# Nanobody variants against a DsrE/DsrF family protein

The target is an intracellular sulfur oxidation DsrE/DsrF family protein from Gammaproteobacteria.

Target sequence: MAITQLLIHAPTVDALKRAQNNARNLLKLEPDAQIEIVINGPATALAVTLSDEDILSRLVICRNSLQAQTLSAQDQVKQVDAAVQYLAHQQAKGWSYIRA

Starting nanobody, numbered sequentially along the chain: QVQLVETGGGLVQPGGSLRLSCTASGFEFKKSWMYWVRQAPGKGLEWLSEINWLGNGKSYADSVKGRFTISRDNAKNTLYLQMNSLQPDDTAVYFCAKPENNSGSYLEELAYWGQGTQVTVSS

Folding the sequences together gives this model.
């Protein structure tokens, strides 16, 4: 049985709010699901304020977006050079994609 | 000073199992994403697995999915790799590694490496 691997792309503040609920809802149905919430654009400003550890452990924040908005991510949060590159590479590895 | 020390390698028969450990010091292990990588004789490095700092997000290379399980114990500053159904192709030196500042690109961002532990799968 294959374990779900899902990228939830959150490019806006509203998308990030939904992405958190999407992740929680999927985990209730599939506790072993592997979920990453990939952040760029205006969502970055909300992402750096989050404190729920389960959500933080799943965040992947675009470094270009952090730099453009002069924001710093929490120490433990994963950063990638560009969200578009990361999303493409992970999908090539078989991860599914939704835009929240 | 970041230190990563792998242990638990050895000789095992095909179909066997081993559990590798990586003891970490000199950084905040509980805030760090961690990685396993291997290098087979005469070959390049192969990314195997990653685990987020909380331990609830994991990824695997296709070559080891379903056979290998990454885990961590943040109280002991230790990363693990459980390897089941080992085959001769799994013979390699196994490394744990971490990026600078949780920069997650696979290519150049694994900045700190252990010395490696040899795993040999042979009859």
């Amino acid at each position: 049985m294959a374990i779900t691997q899902l990228l939830i792309h959150a490019p806006t503040v509203d998308a990030l709010k939904r992405a958190q609920n999407n992740a929680r809802n999927l985990l209730k149905l599939e506790p072993d699901a592997q979920i990453e919430i990939v952040i760029n654009g205006p969502a970055t400003a909300l992402a750096v304020t989050l404190s729920d550890e389960d959500i933080l452990s799943r965040l992947v924040i675009c470094r270009n977006s952090l730099q453009a908005q002069t924001l710093s991510a929490q120490d433990q949060v994963k950063q990638v050079d560009a969200a578009v590159q990361y999303l493409a590479h992970q999908q090539a590895k078989g991860w599914s994609y939704i835009r929240a | 000073q970041v230190q990563l020390v792998e242990t638990g390698g050895g000789l095992v028969q095909p179909g066997g199992s081993l559990r590798l450990s990586c003891t970490a010091s000199g950084f905040e292990f509980k805030k760090s994403w961690m990685y396993w990588v291997r290098q087979a004789p005469g070959k390049g490095l192969e990314w195997l697995s990653e685990i987020n700092w909380l331990g609830n997000g994991k990824s695997y290379a296709d070559s080891v999915k379903g056979r290998f399980t990454i885990s961590r114990d943040n109280a002991k500053n230790t990363l693990y790799l459980q390897m089941n159904s080992l085959q001769p192709d799994d013979t390699a030196v196994y490394f744990c590694a971490k990026p600078e500042n949780n920069s997650g690109s696979y290519l150049e961002e694994l900045a700190y490496w252990g010395q490696g532990t040899q795993v040999t799968v042979s009859s």

All structures and binding outcomes here are computed predictions, not measurements.

## 1. E28D

The starting nanobody is the first baseline. E28D shortens an acidic CDR1 residue that has no stable contact with the target. For this binder, predicted association is on par with the baseline, and the change is not kept. D28 also finds no partner, which probably explains the tolerance, although binder N102 loses its backbone hydrogen bond with target Q79.

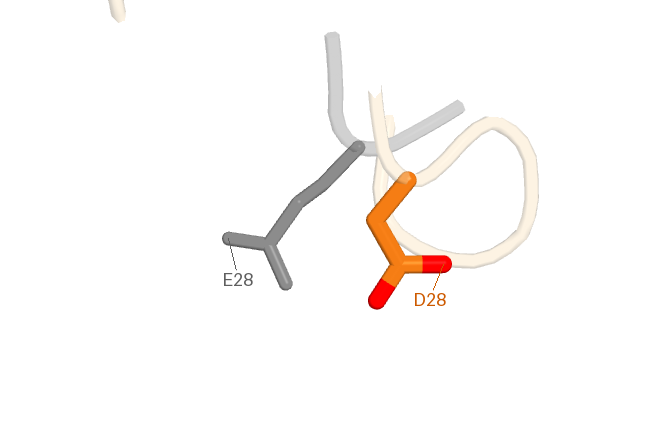
E28D, with the old side chain gray and the new one orange; target residues, blue in close-ups, are too distant to appear. Each close-up shows one of several predicted models, with close polar atoms joined by dashes; a bond that most other predictions lack is treated as absent in the text.

## 2. K31G and S103I

K31G removes a CDR1 side chain resting against target Q76, and S103I replaces a CDR3 serine that hydrogen-bonds to target R63. The variant's predicted affinity is roughly maintained, and the baseline stays. G31 only grazes Q76, while I103 lies against target R63 and Q79. The new packing may offset the lost contacts, or both changes may matter little.

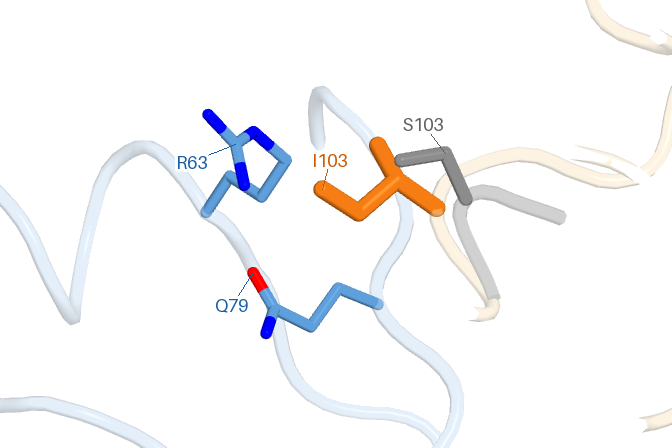
S103I beside target R63 and Q79.

## 3. N52S

N52S shortens a CDR2 residue that hydrogen-bonds to the backbone of target S57. Taken alone, this variant is expected to bind less tightly than the baseline, so N52 stays. The serine makes only marginal contact with S57 and is probably too short to supply the amide's bond.

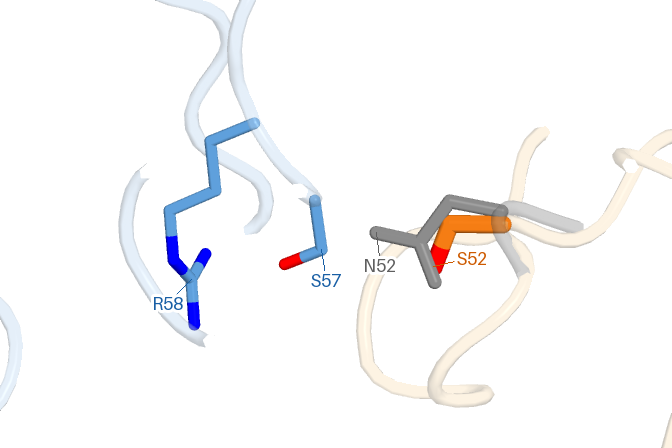
N52S beside target S57 and R58.

## 4. S103E and S105A

Both changes lie in CDR3, where S103 hydrogen-bonds to target R63 and S105 has no consistent partner. For the binder carrying both, predicted association is strongly favored, and this design becomes the baseline.

E103 hydrogen-bonds to target Q79, while A105 still lacks a stable contact. Nearby, binder Y106 settles against target V80, and the backbone of binder K31 bonds to target Q76. Binder N102 trades its bonds to the backbones of target D75 and Q79 for a different bond to D75, and binder E50 is no longer close to the like charge of target E36. The gain may come from this broader resettling, but the design cannot separate the two changes.

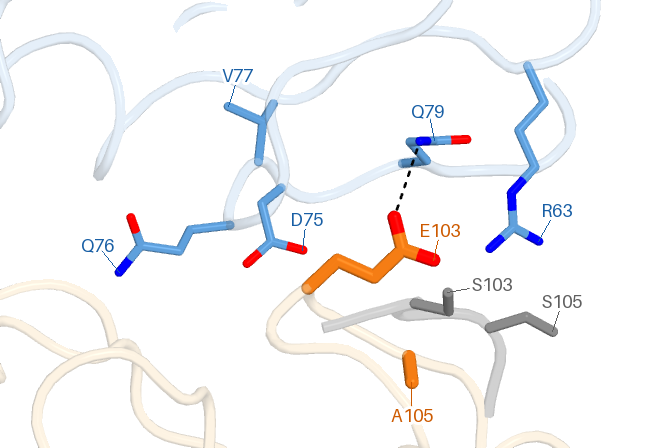
S103E and S105A near target R63, D75, Q76, V77 and Q79, with the old binder overlaid on the new pose.

## 5. W53Q

W53Q puts an amide in place of a CDR2 ring that lies against target E53, L56, S57 and Q76 and hydrogen-bonds to that glutamate. Predicted affinity drops sharply, and the change is discarded. No reliable pose emerges, so the new contacts are unknown. Glutamine can form hydrogen bonds but probably cannot replace the ring's broad packing surface.

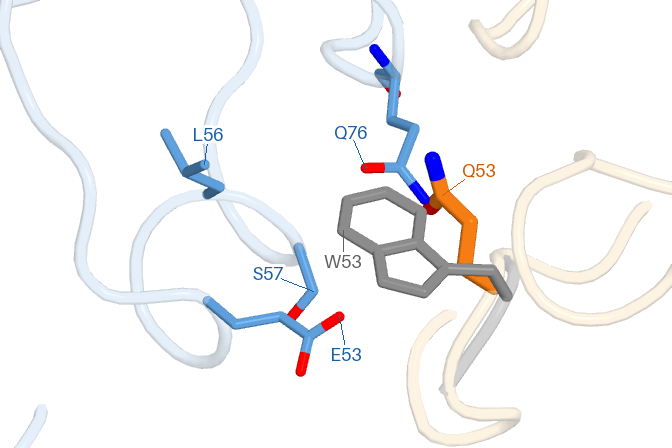
W53Q overlaid on the earlier pose, with target E53, L56, S57 and Q76.

## 6. Y106S

Y106S removes a CDR3 ring that contacts target V80 and D81 and hydrogen-bonds to the D81 backbone. On its own, the change is expected to make binding much weaker, so Y106 stays. Serine holds no lasting contact, and the baseline's salt bridge between binder E109 and target R63 also disappears. The tyrosine likely both covers the target surface and steadies the loop.

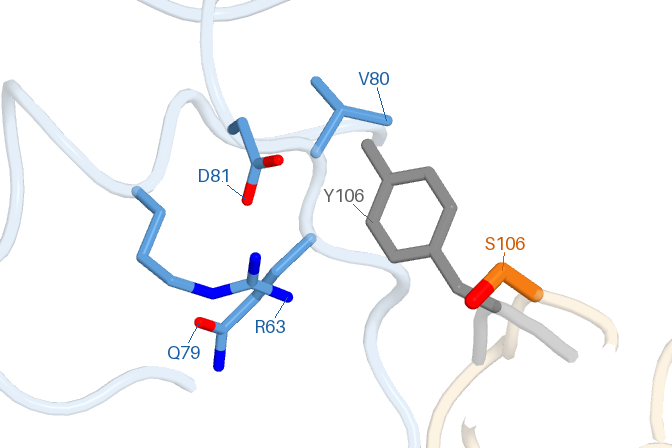
Y106S beside target R63, Q79, V80 and D81.

## 7. N101D

N101D adds a negative charge at a CDR3 position without a regular target partner. Modelled association is on par with the baseline, which is retained. D101 does not engage the target either, so its charge probably has little influence.

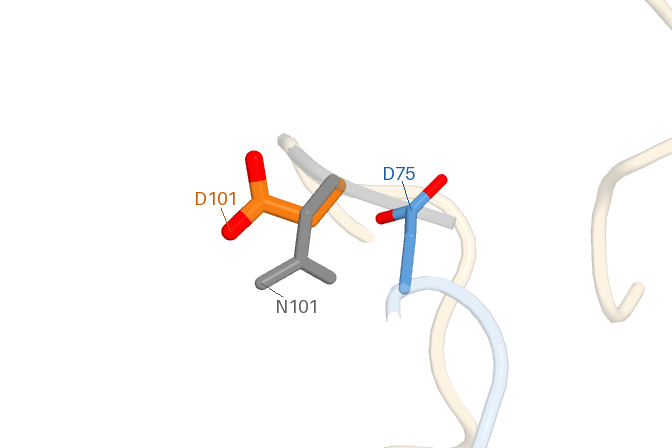
N101D near target D75.

## 8. N56S and K58L

In CDR2, N56S shortens a residue that hydrogen-bonds to target D54 and S57, and K58L replaces one whose backbone bonds to target Q34. The variant's predicted affinity decreases, and neither change is kept.

S56 reaches only S57, while L58 preserves the backbone bond. Binder N102 also loses its bond to target D75, and binder E50 approaches target E36 again. The missing D54 bond is a plausible cause, but removing the lysine's charge could also contribute.

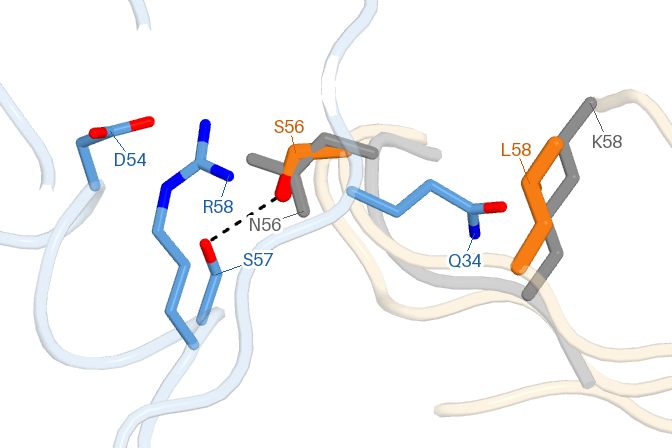
N56S and K58L beside target Q34, D54, S57 and R58.

## 9. E103S and E109D

These changes alter two CDR3 glutamates: E103 hydrogen-bonds to target Q79, and E109 forms a salt bridge with target R63. By prediction, the variant may well bind as tightly as the baseline, which stays in place.

S103 bonds to R63, and D109 sits near the like charge of target D81. Among other shifts, binder K31 gains a salt bridge with target D75, while binder W53 and N102 lose hydrogen bonds. Gains and losses may cancel. E103 appears dispensable, hinting that A105 matters in design 4, although the accompanying E109D leaves that unproven.

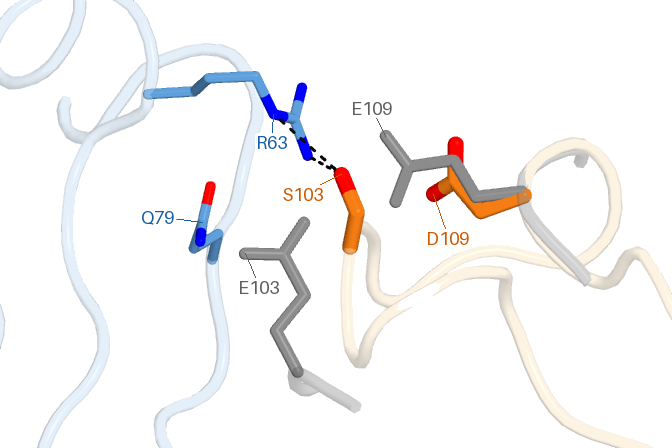
E103S and E109D near target R63 and Q79, with the old binder overlaid on the new pose.

## 10. W33Y and N52Y

Tyrosines replace CDR1 W33, which bonds to the backbone of target Q76 and leans on target K78, and CDR2 N52, which bonds to the backbone of target S57. Predicted association is strongly disfavored relative to the baseline, and both changes are dropped. The binder cannot be placed with confidence. Either change could disrupt a closely fitted bond to the target backbone, so neither can be singled out.

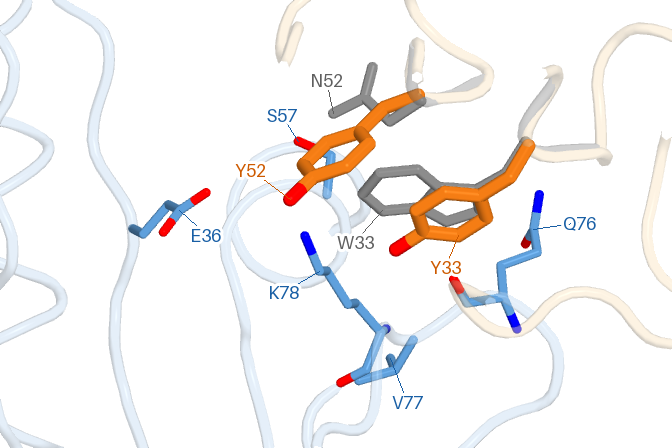
W33Y and N52Y overlaid on the earlier pose, with target E36, S57, Q76, V77 and K78.

## 11. K31Y

K31Y introduces a ring at a CDR1 position whose backbone hydrogen-bonds to target Q76. Computed affinity falls steeply, so K31 stays. The pose is too uncertain for contacts to explain this. Since glycine is tolerated alongside S103I in design 2, the ring's bulk is a likelier cause than the lost charge.

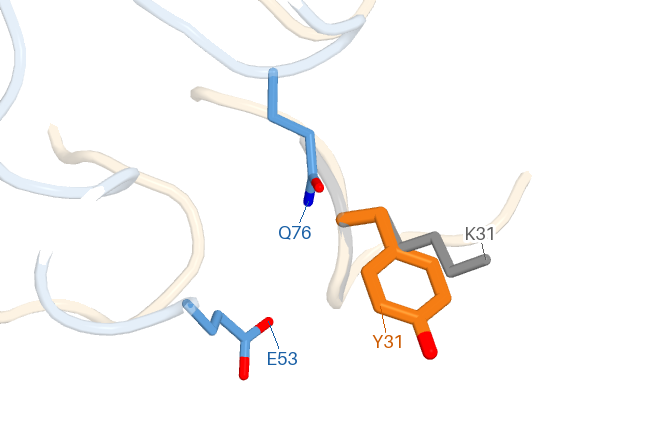
K31Y overlaid on the earlier pose, with target E53 and Q76.

## 12. L54D

L54D puts an acid in place of a CDR2 leucine that rests on target E53 and S57. Taken alone, the variant is expected to bind far less tightly than the baseline and is set aside. It has no dependable pose. Aspartate probably gives up nonpolar packing while bringing negative charge toward target E53 and D54.

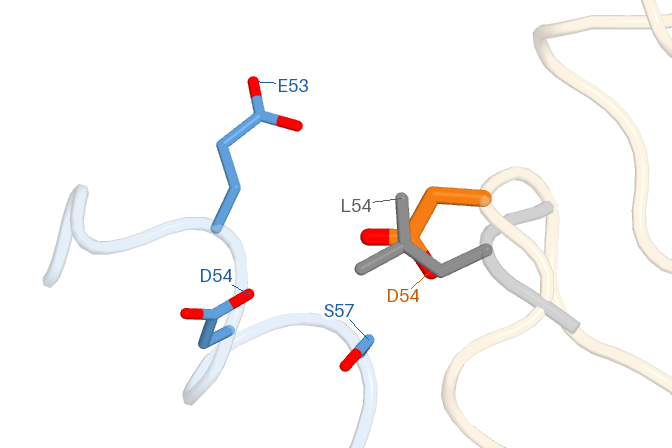
L54D beside target E53, D54 and S57.

## 13. W53F

W53F places a smaller ring where the CDR2 tryptophan contacts target E53, L56, S57 and Q76 and donates a hydrogen bond to the glutamate. For this binder, predicted association is favored, and it becomes the baseline.

F53 packs against L56, S57 and Q76 without that bond. Binder K31 exchanges its backbone bond for packing against Q76 and a salt bridge with target D75. Binder E28 also nears D75, while binder N102 loses its bond there and binder Y106 leaves target V80. Together with W53Q, this suggests that aromatic fit matters more here than hydrogen bonding.

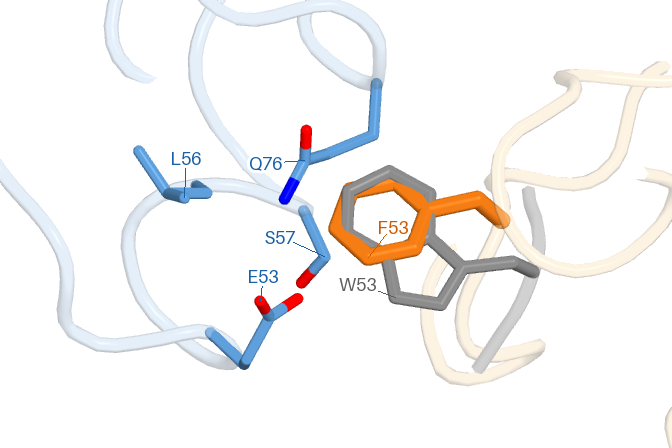
W53F beside target E53, L56, S57 and Q76.

## 14. E103R

E103R reverses the charge of a CDR3 residue that, in this baseline, lies against target R63. The variant's predicted affinity increases, and the change is carried forward. R103 packs against both R63 and target Q79, despite sharing the charge of R63. The longer side chain may add enough contact to outweigh the repulsion.

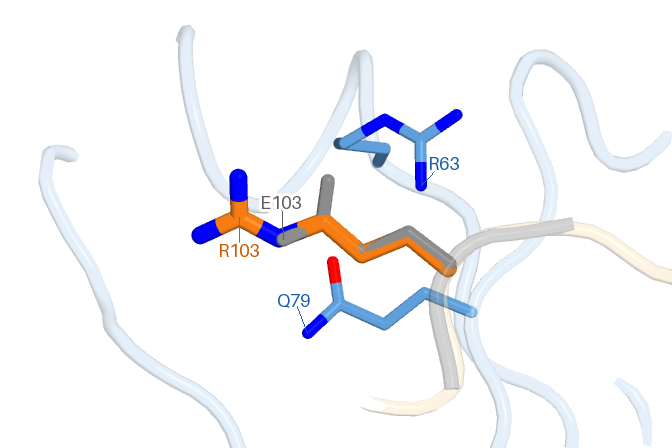
E103R beside target R63 and Q79.

## 15. F53R

F53R replaces the CDR2 ring, now nestled against target E53, L56, S57 and Q76, with a flexible, positive side chain. This variant is expected to bind much less tightly than the baseline, so F53 stays. Its placement on the target is unresolved. Any attraction to target E53 apparently cannot make up for the ring, consistent with W53Q.

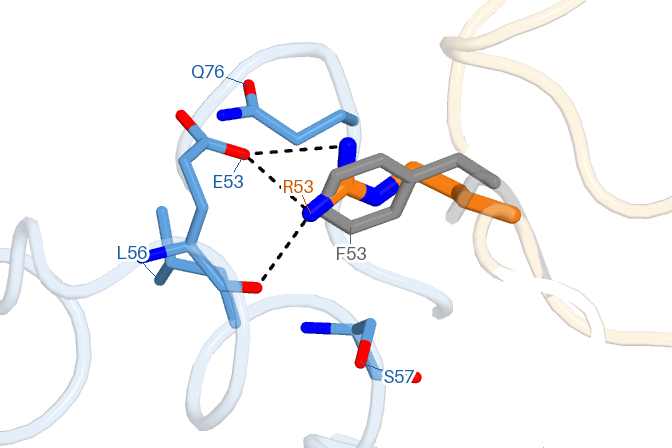
F53R beside target E53, L56, S57 and Q76.

## 16. Y35F

Y35F removes the hydroxyl from a CDR1 residue that just brushes target K78. Predicted association is about level with the baseline, and the change is not adopted. F35 has no persistent target contact, suggesting that the hydroxyl contributes little.

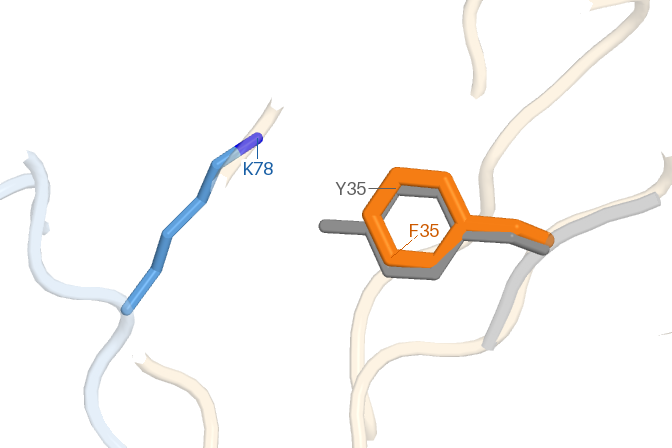
Y35F near target K78.

## 17. R103Q

R103Q substitutes a shorter, neutral side chain for the CDR3 arginine lying against target R63 and Q79. Modelled affinity decreases, so R103 stays.

Q103 bonds to R63 through its backbone but loses the packing. Binder K31 also loses its salt bridge with target D75. These losses seem to outweigh new contacts by binder N102 and Y106 and the relief of several like-charge pairings.

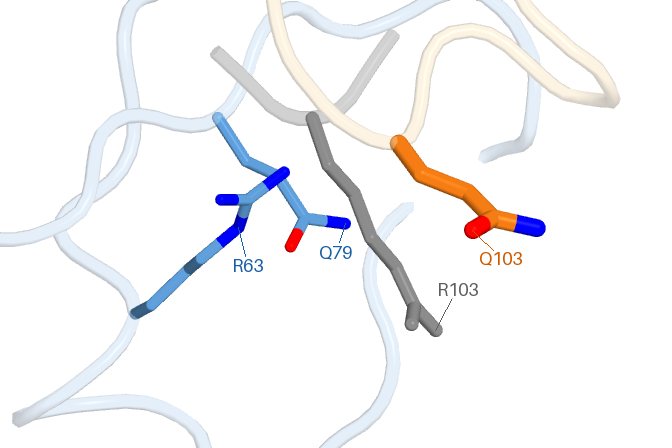
R103Q beside target R63 and Q79.

## Best design and what the predictions favor

Design 14 ranks best overall. It carries W53F, S103R and S105A relative to the start and is predicted to bind far better, with a confidently modelled interface.

Final sequence: QVQLVETGGGLVQPGGSLRLSCTASGFEFKKSWMYWVRQAPGKGLEWLSEINFLGNGKSYADSVKGRFTISRDNAKNTLYLQMNSLQPDDTAVYFCAKPENNRGAYLEELAYWGQGTQVTVSS

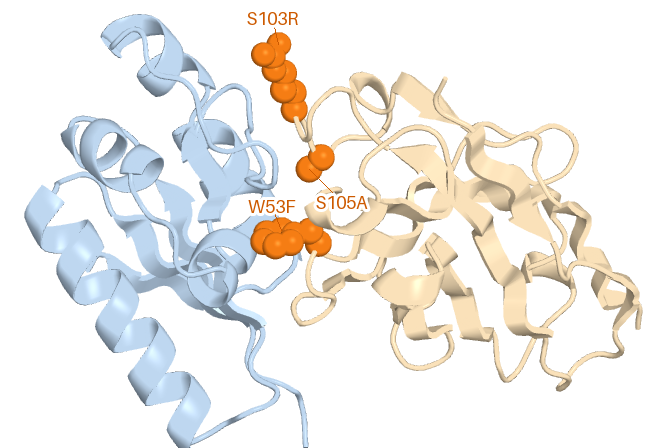
The whole final complex, with the target pale blue, the binder pale orange and side chains that differ from the start as orange spheres.

Against the target surface around E53, L56 and S57, the predictions favor an aromatic ring at binder position 53, phenylalanine over tryptophan, with nonpolar L54 beside it. Binder N52 and N56 add amide hydrogen bonds to target S57, and N56 also reaches target D54. Along target D75 to Q79, binder W33 provides packing and a hydrogen bond, binder K31 and E50 form salt bridges, and binder N102 and G104 pair with the backbone.

In CDR3, the predictions favor arginine over glutamate or glutamine at 103, and tyrosine over serine at 106. In the final complex, binder Y106 packs against and hydrogen-bonds to target H89, while the binder's small A105 rests on target Y86.

The predictions disfavor glutamine or arginine at binder position 53, aspartate at 54, tyrosine at 31, and serine at 52 or 106, as well as the pairs W33Y with N52Y and N56S with K58L. Conservative changes at 28, 35 and 101 make little predicted difference.